# Reading a nanobody interface with a RelE/ParE family toxin

The starting design was a 121-residue nanobody set against a mostly helical patch of its target, a type II toxin-antitoxin system RelE/ParE family toxin from Selenomonas.

Target sequence: MDIVYKNKNVESVCVDYRVAKRRYNSKIAEKLFAALELIRNAESIKDVALYPPFHFHALKGDWNGFFAIDLGRRLGYRLIVRPKRGGNYVTAAEVFSASAVEIIVIQIEEVSNHYE

Starting nanobody: QVQLQESGGGLVQAGGSLRLSCAASRSIDSIDVTNWYRQPPGMQRELVATIFSRGLTFYADSVKGRFTISRDRARNTVYLQMNSLKPEDTGVYYCNAVEIDEDEDEVIDYWGQGTQVTVSS

Co-folded model of the target and the binder:
């Protein structure tokens, strides 16, 4: 998939292992970069959604249209993302459908330690 | 629904090899992701290897370079080739298939019954 970033701060964490390691720790940085590598090699959001260690799911409420990827269950961190199609954000219904194969761009929103 | 049947487990000496098979009741081209998990004695089930329908593969660090996941479309079967086996590879190995549930906007999975692998020192 093509990875885009919400802003330069998110980008710096996701493209430089040393920045991620300094901001978080070596274990979180390793999981983040492993997740980004899988996402980069994925053909569409379908591969991301179906990779079991990610526990990929749609967020609810004020986070409607956002999705979470686990960065290690005991580490307490998630990667928050917004899949895109033709420059537009997509719904959970589009992600969890046959249309998933057409969703080839993913925006990284944040690396979060908030669990809900 | 997908039914999965594992085979090929058994007792093997350390350094030996086994090949596990997972036969699917549906075409493996229609199954988006197939996984092998294992459950060591007294431990939680852990992911060992993943294969996507398009051939992309992933491995747990503990098995990289020793295990290979593959598929045979003609036989409708996913394999786990296990080489250089160690006592710590002992456990019940499960085949798992994952697909999208469009009605619930979520993923669902299916499990086989498991096959025992025992590696003696």
């Amino acid at each position: 998939m093509d990875i885009v970033y919400k802003n330069k701060n998110v980008e710096s964490v996701c493209v430089d292992y040393r920045v991620a390691k300094r901001r978080y720790n070596s274990k979180i940085a390793e999981k983040l970069f492993a997740a980004l590598e899988l996402i980069r090699n994925a053909e569409s959001i379908k591969d991301v959604a179906l990779y079991p260690p990610f526990h990929f799911h749609a967020l609810k409420g004020d986070w409607n249209g956002f999705f979470a990827i686990d960065l290690g269950r005991r580490l307490g961190y998630r990667l928050i993302v917004r899949p895109k199609r033709g420059g537009n954000y997509v719904t959970a219904a589009e992600v969890f459908s046959a249309s998933a194969v057409e969703i080839i761009v993913i925006q990284i929103e944040e690396v979060s330690n908030h669990y809900e | 629904q997908v039914q999965l049947q594992e085979s090929g487990g058994g007792l093997v000496q350390a350094g030996g090899s086994l090949r596990l098979s997972c036969a699917a009741s549906r075409s493996i081209d229609s199954i988006d992701v197939t996984n092998w998990y294992r459950q060591p004695p007294g431990m939680q089930r852990e992911l060992v290897a993943t294969i996507f329908s398009r051939g992309l593969t992933f491995y747990a660090d503990s098995v990289k370079g020793r295990f290979t996941i593959s598929r045979d479309r003609a036989r409708n079967t996913v394999y786990l080739q296990m080489n250089s086996l160690k006592p710590e590879d002992t456990g019940v190995y499960y085949c798992n298939a994952v697909e999208i549930d469009e009605d619930e906007d979520e993923v669902i999975d299916y499990w086989g019954q498991g096959t025992q692998v025992t590696v003696s020192s």

All structures and binding changes here were computed, not measured. Numbering runs sequentially along each chain, with no antibody scheme.

The binder's Asp32 and Val33 in CDR1, and Val98, Ile100 and Val107 in CDR3, gathered around target Leu50. In CDR2, Thr50, Phe52 and Phe58 lay against target Tyr51, while CDR3 also reached target Phe96. Salt bridges joined binder Asp32 to target Lys46, and binder Arg54 to target Glu43. Each variant below changed the binder and was compared with the working design, the best one up to that point.

## 1. Phe52Leu and Leu56Ile

The variant carrying Phe52Leu and Leu56Ile was predicted to roughly preserve affinity. Leu52 kept the ring's contact with target Asp47 but lost Tyr51, and Ile56 only grazed target Asn41. New hydrogen bonds from binder Ser53 to target Asp47 may have compensated. Neither substitution was kept.

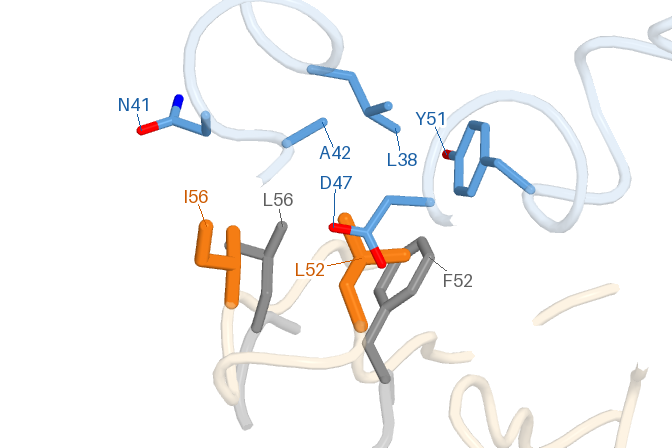
Phe52Leu and Leu56Ile near target Asn41, Asp47 and Tyr51, with old side chains gray, new ones orange and target residues blue. Throughout, dashed lines are the polar contacts of just the one model drawn; the discussion ignores those that don't recur across predictions.

## 2. Val98Ala and Asp105Phe

With Val98Ala and Asp105Phe, the binder was expected to gain affinity. Its Ala98 largely withdrew from target Leu50, and its Leu56 loosened from target Asn41. Phe105 met target Ala93 and Phe96 as aspartate had, and a ring plausibly suited these nonpolar neighbours better than a charge, though neither substitution was tested alone. Both were carried forward.

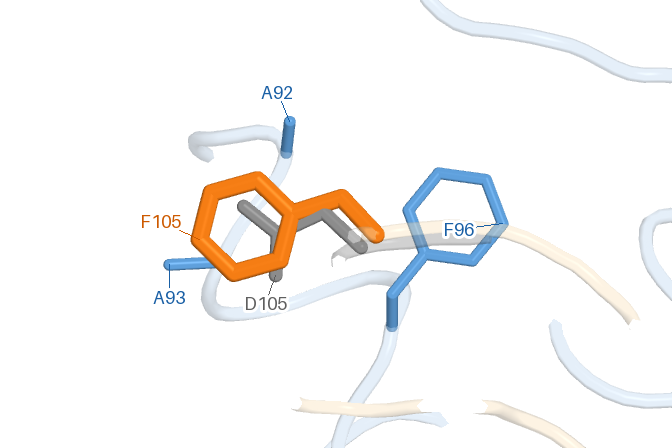
Asp105Phe beside target Ala92, Ala93 and Phe96.

## 3. Asn35Glu, Phe52Ser, Leu56Met and Phe105Ile

In this model, Asn35Glu, Phe52Ser, Leu56Met and Phe105Ile appeared to leave the nanobody far worse at binding. It could not be placed reliably, so its new contacts were unknown. Removing the Phe52 ring from target Asp47, Leu50 and Tyr51 was one possible cause, and adding charge beside target Pro52 was another. The working design stood.

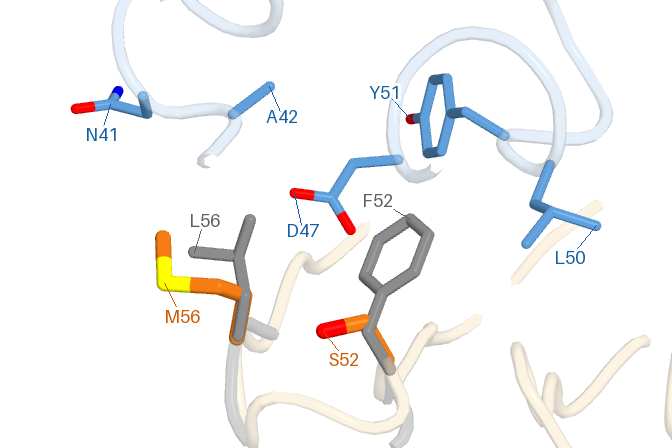
Leu56Met and Phe52Ser overlaid on the earlier pose, near target Asn41, Asp47 and Tyr51.

## 4. Arg54Tyr, Phe58Asn, Glu99Leu and Phe105Tyr

By computation, Arg54Tyr, Phe58Asn, Glu99Leu and Phe105Tyr appeared to compromise binding severely. Tyr54 touched target Glu43 without the salt bridge, Tyr105 kept target Phe96 but lost Ala93, and position 99 remained peripheral. Asn58 exchanged packing against target Leu38 and Tyr51 for a hydrogen bond to that tyrosine. Reduced nonpolar contact may have mattered, but the effects could not be separated. None was retained.

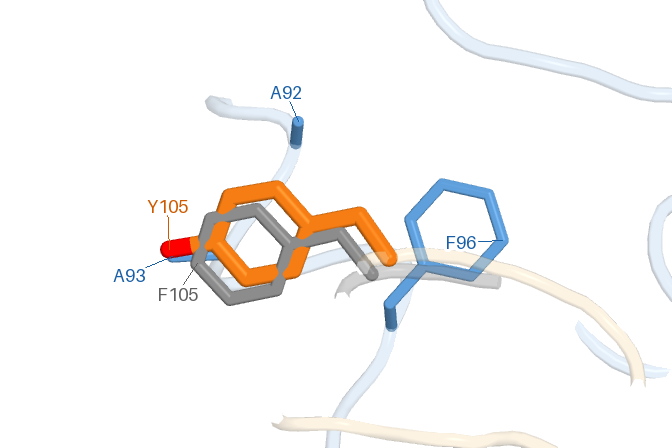
Phe105Tyr beside target Ala92, Ala93 and Phe96.

## 5. Arg54Gly and Ile100Leu

Against the working design, Arg54Gly with Ile100Leu gave stronger predicted binding. Gly54 gave up the salt bridge to target Glu43, and Leu100 held target Leu50 and Phe96 while leaving Lys46. Binder Leu56 regained target Asn41. These contacts did not readily explain the gain, but the result suggested that this salt bridge was dispensable. Both substitutions were adopted.

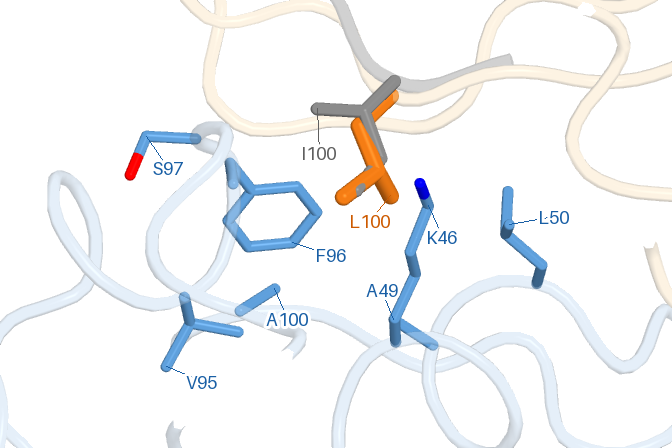
Ile100Leu among target Lys46, Leu50 and Phe96.

## 6. Leu56Met, Phe58Pro, Glu102Thr and Phe105Gly

The combination of Leu56Met, Phe58Pro, Glu102Thr and Phe105Gly was modelled as affinity-enhancing. Where leucine had met only target Asn41, the longer, flexible Met56 also reached Leu38 and Ala42. Pro58 kept target Leu38 and recovered Tyr51, which Phe58 had by then lost. Thr102 added target Ala98 to Ser97, whereas Gly105 surrendered the ring's packing. Broader CDR2 contact may have outweighed that loss. All four entered the working design.

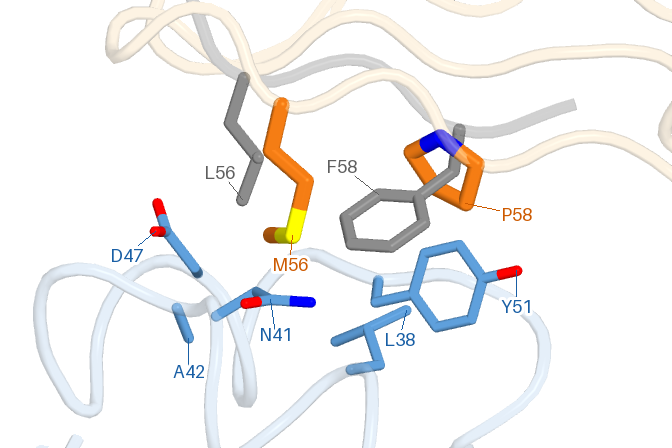
Leu56Met and Phe58Pro near target Leu38, Asn41, Ala42 and Tyr51.

## 7. Asn35Val, Phe52Tyr, Leu100Val and Asp101Glu

The Asn35Val, Phe52Tyr, Leu100Val and Asp101Glu variant was expected to lose much of its affinity, and no dependable complex emerged. Binder Asn35 and Asp101 had made only marginal contact. Likelier causes were therefore the added hydroxyl near target Asp47 and Tyr51, or the shorter side chain facing target Leu50, though neither was isolated. The variant was set aside.

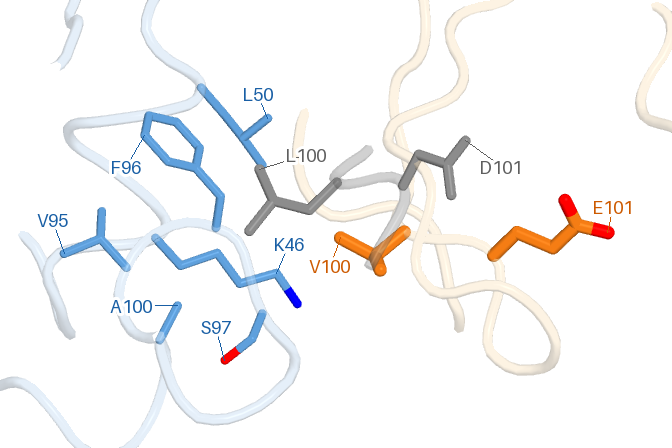
Leu100Val and Asp101Glu overlaid on the earlier pose, near target Leu50 and Phe96.

## 8. Ala98Ile

In this model, Ala98Ile appeared to make the nanobody better at binding. Alanine had scarcely reached target Leu50, whereas isoleucine rested against both Leu50 and Pro52. Binder Asn35 also gained target Pro52 and binder Val107 gained target Phe96, although binder Leu100 left target Leu50. The lone substitution could take the credit, probably because it filled a nonpolar gap, and it was kept.

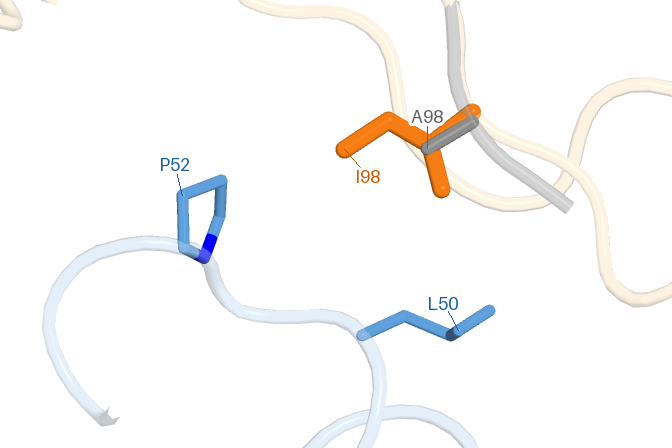
Ala98Ile beside target Leu50 and Pro52.

## 9. Val33Lys and Thr50Asp

According to the prediction, Val33Lys with Thr50Asp greatly impaired binding. Lys33 still met target Leu50, and Asp50 still met target Tyr51, while neighbouring contacts shifted. Charged groups are costly to strip of water, so pressing them against these largely nonpolar side chains was probably unfavourable even though contact persisted. Both were dropped.

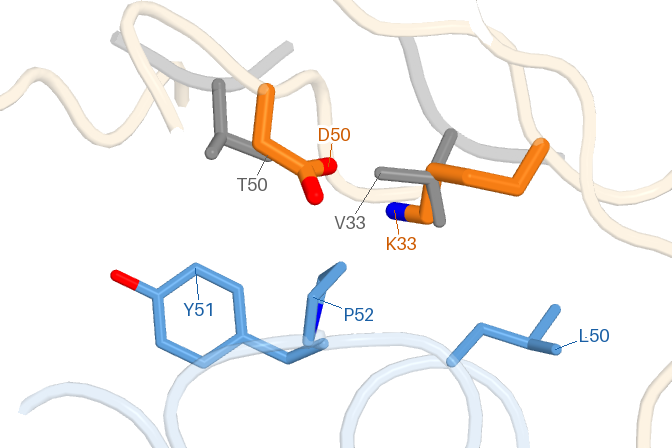
Thr50Asp and Val33Lys near target Leu50, Tyr51 and Pro52.

## 10. Thr102Val and Gly105Pro

Relative to the working design, Thr102Val with Gly105Pro was computed to bind far more weakly. Val102, lacking threonine's hydroxyl, kept target Ala98 but lost Ser97. Pro105 made fuller contact with target Phe96, yet binder Asn35 and Ile98 both came away from target Pro52. A stiffer CDR3 may have altered how the binder sat. The working design was unchanged.

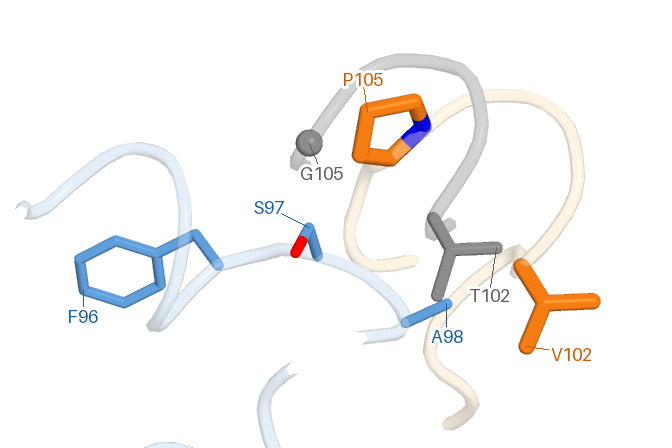
Thr102Val and Gly105Pro near target Phe96, Ser97 and Ala98.

## 11. Asp32Pro and Leu100Lys

The pairing of Asp32Pro and Leu100Lys was predicted to be sharply affinity-lowering, with no trustworthy binding geometry. Both original residues had touched target Lys46. Proline removed that lysine's salt-bridge partner, while Lys100 could have brought a like charge close to it, so either might have been responsible. Neither was carried forward.

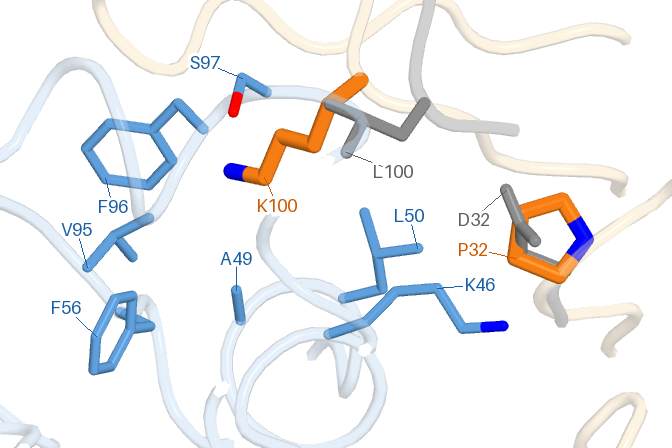
Leu100Lys and Asp32Pro near target Lys46, Leu50 and Phe96.

## 12. Phe52Lys

The Phe52Lys variant was expected to lose affinity heavily, and its position on the target was uncertain. Phenylalanine had lain against target Asp47 and Tyr51. Although lysine could in principle pair with that aspartate, the result suggested that nonpolar packing mattered more here than an opposite charge. Phe52 stayed.

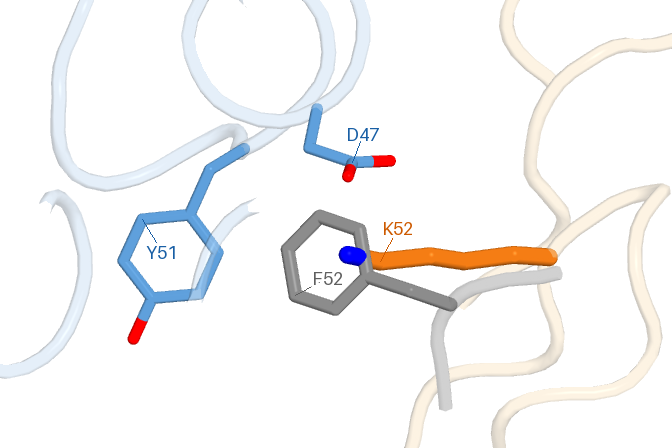
Phe52Lys beside target Asp47 and Tyr51.

## 13. Gly105Pro

In this model, Gly105Pro alone appeared to leave the nanobody worse at binding. Proline again settled on target Phe96, but binder Asn35, Thr102 and Val107 lost target Pro52, Ser97 and Phe96, respectively. Its constrained backbone may have distorted the loop. The decline was smaller than in variant 10, implying that Thr102Val had added a cost there. Gly105 was retained.

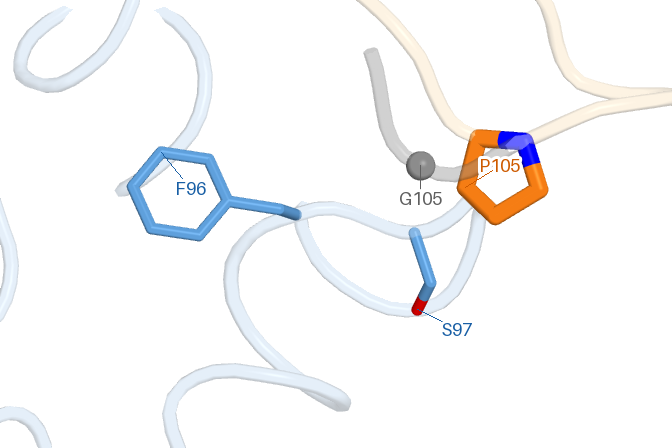
Gly105Pro beside target Phe96 and Ser97.

## 14. Phe52Trp and Val107Tyr

By computation, Phe52Trp with Val107Tyr appeared to undermine binding badly, leaving no reliable structure to inspect. Phe52 had fitted against target Asp47 and Tyr51, and Val107 against target Leu50 and Phe96. The bulkier replacements might have crowded either site. Both were discarded.

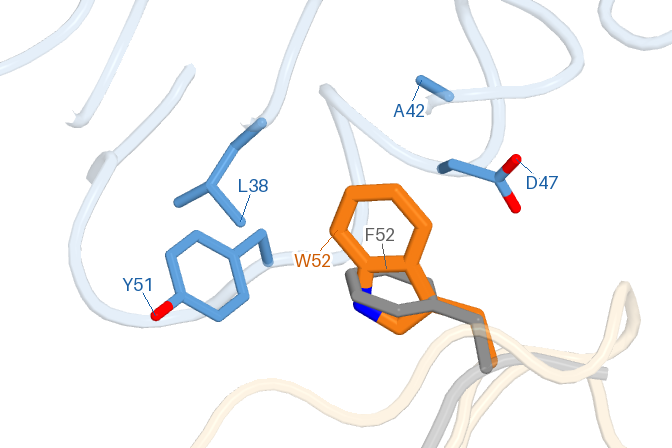
Phe52Trp among target Leu38, Ala42, Asp47 and Tyr51.

## 15. Asp32Arg, Val33Arg, Gly54Glu and Leu100Met

Compared with the working design, Asp32Arg, Val33Arg, Gly54Glu and Leu100Met gave far weaker predicted binding and no settled placement. Judging from the earlier contacts, Arg32 could have repelled target Lys46, Glu54 could have repelled target Glu43, and Arg33 would have put charge against target Leu50. The part played by Met100 was unclear. None was adopted.

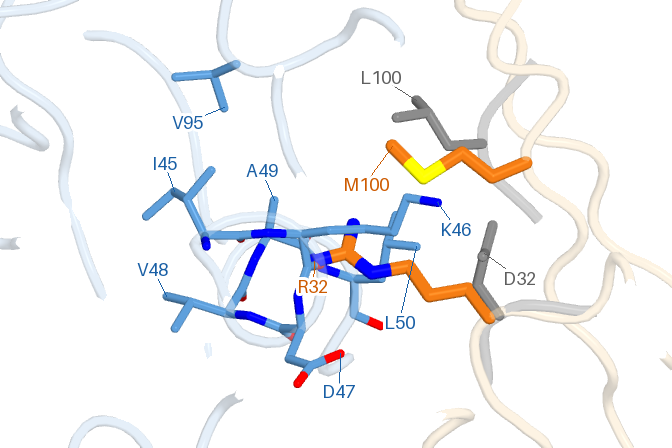
Leu100Met and Asp32Arg overlaid on the earlier pose, near target Lys46, Asp47 and Leu50.

## 16. Asn35Asp, Pro58Phe, Ile98Leu and Leu100Asp

The variant with Asn35Asp, Pro58Phe, Ile98Leu and Leu100Asp was modelled as strongly affinity-lowering, and its contacts could not be assigned. The aspartates introduced charge where the binder had met target Pro52 and Phe96, a plausible penalty. The effects of restoring Phe58 and reshaping position 98 could not be disentangled from it. The working design remained.

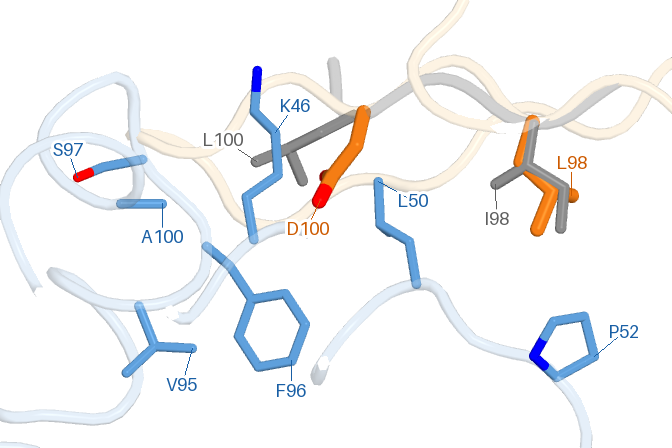
Leu100Asp and Ile98Leu overlaid on the earlier pose, near target Leu50, Pro52 and Phe96.

## What this target wants from a binder

The best design was variant 8, with a confidently modelled interface and far better predicted binding than the start. It carried Arg54Gly, Leu56Met, Phe58Pro, Val98Ile, Ile100Leu, Glu102Thr and Asp105Gly.

Final nanobody: QVQLQESGGGLVQAGGSLRLSCAASRSIDSIDVTNWYRQPPGMQRELVATIFSGGMTPYADSVKGRFTISRDRARNTVYLQMNSLKPEDTGVYYCNAIELDTDEGEVIDYWGQGTQVTVSS

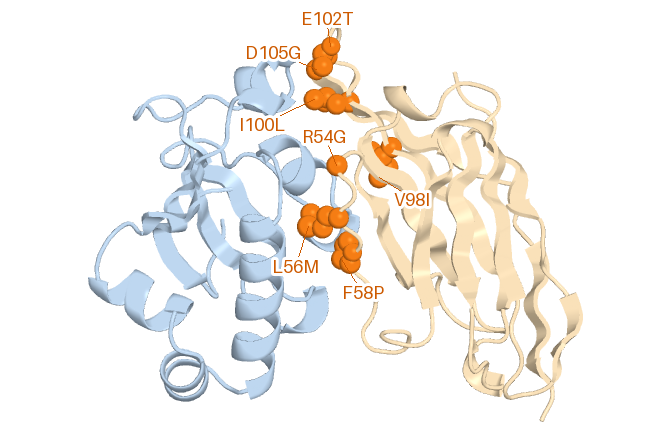
The final complex, with the target pale blue, the binder pale orange and side chains that differ from the start as orange spheres.

The predictions favoured aliphatic side chains around target Leu50, Pro52 and Phe96, supplied by binder Val33, Ile98, Leu100 and Val107. The clearest evidence was for isoleucine over alanine at 98. They also favoured keeping binder Phe52 against target Asp47 and Tyr51, although leucine was tolerated alongside Leu56Ile, and keeping an acidic Asp32 opposite target Lys46. Binder Met56 and Pro58 near target Leu38, and Thr102 near target Ser97, were supported only as part of a group.

The changes most clearly worth avoiding were lysine at binder position 52 and proline at 105. Combined substitutions also argued, less directly, against charge at 33, 35, 50 or 100 and extra bulk at 52 or 107. Overall, the predictions favoured a closely fitted, largely uncharged binding surface that retained its salt bridge to target Lys46.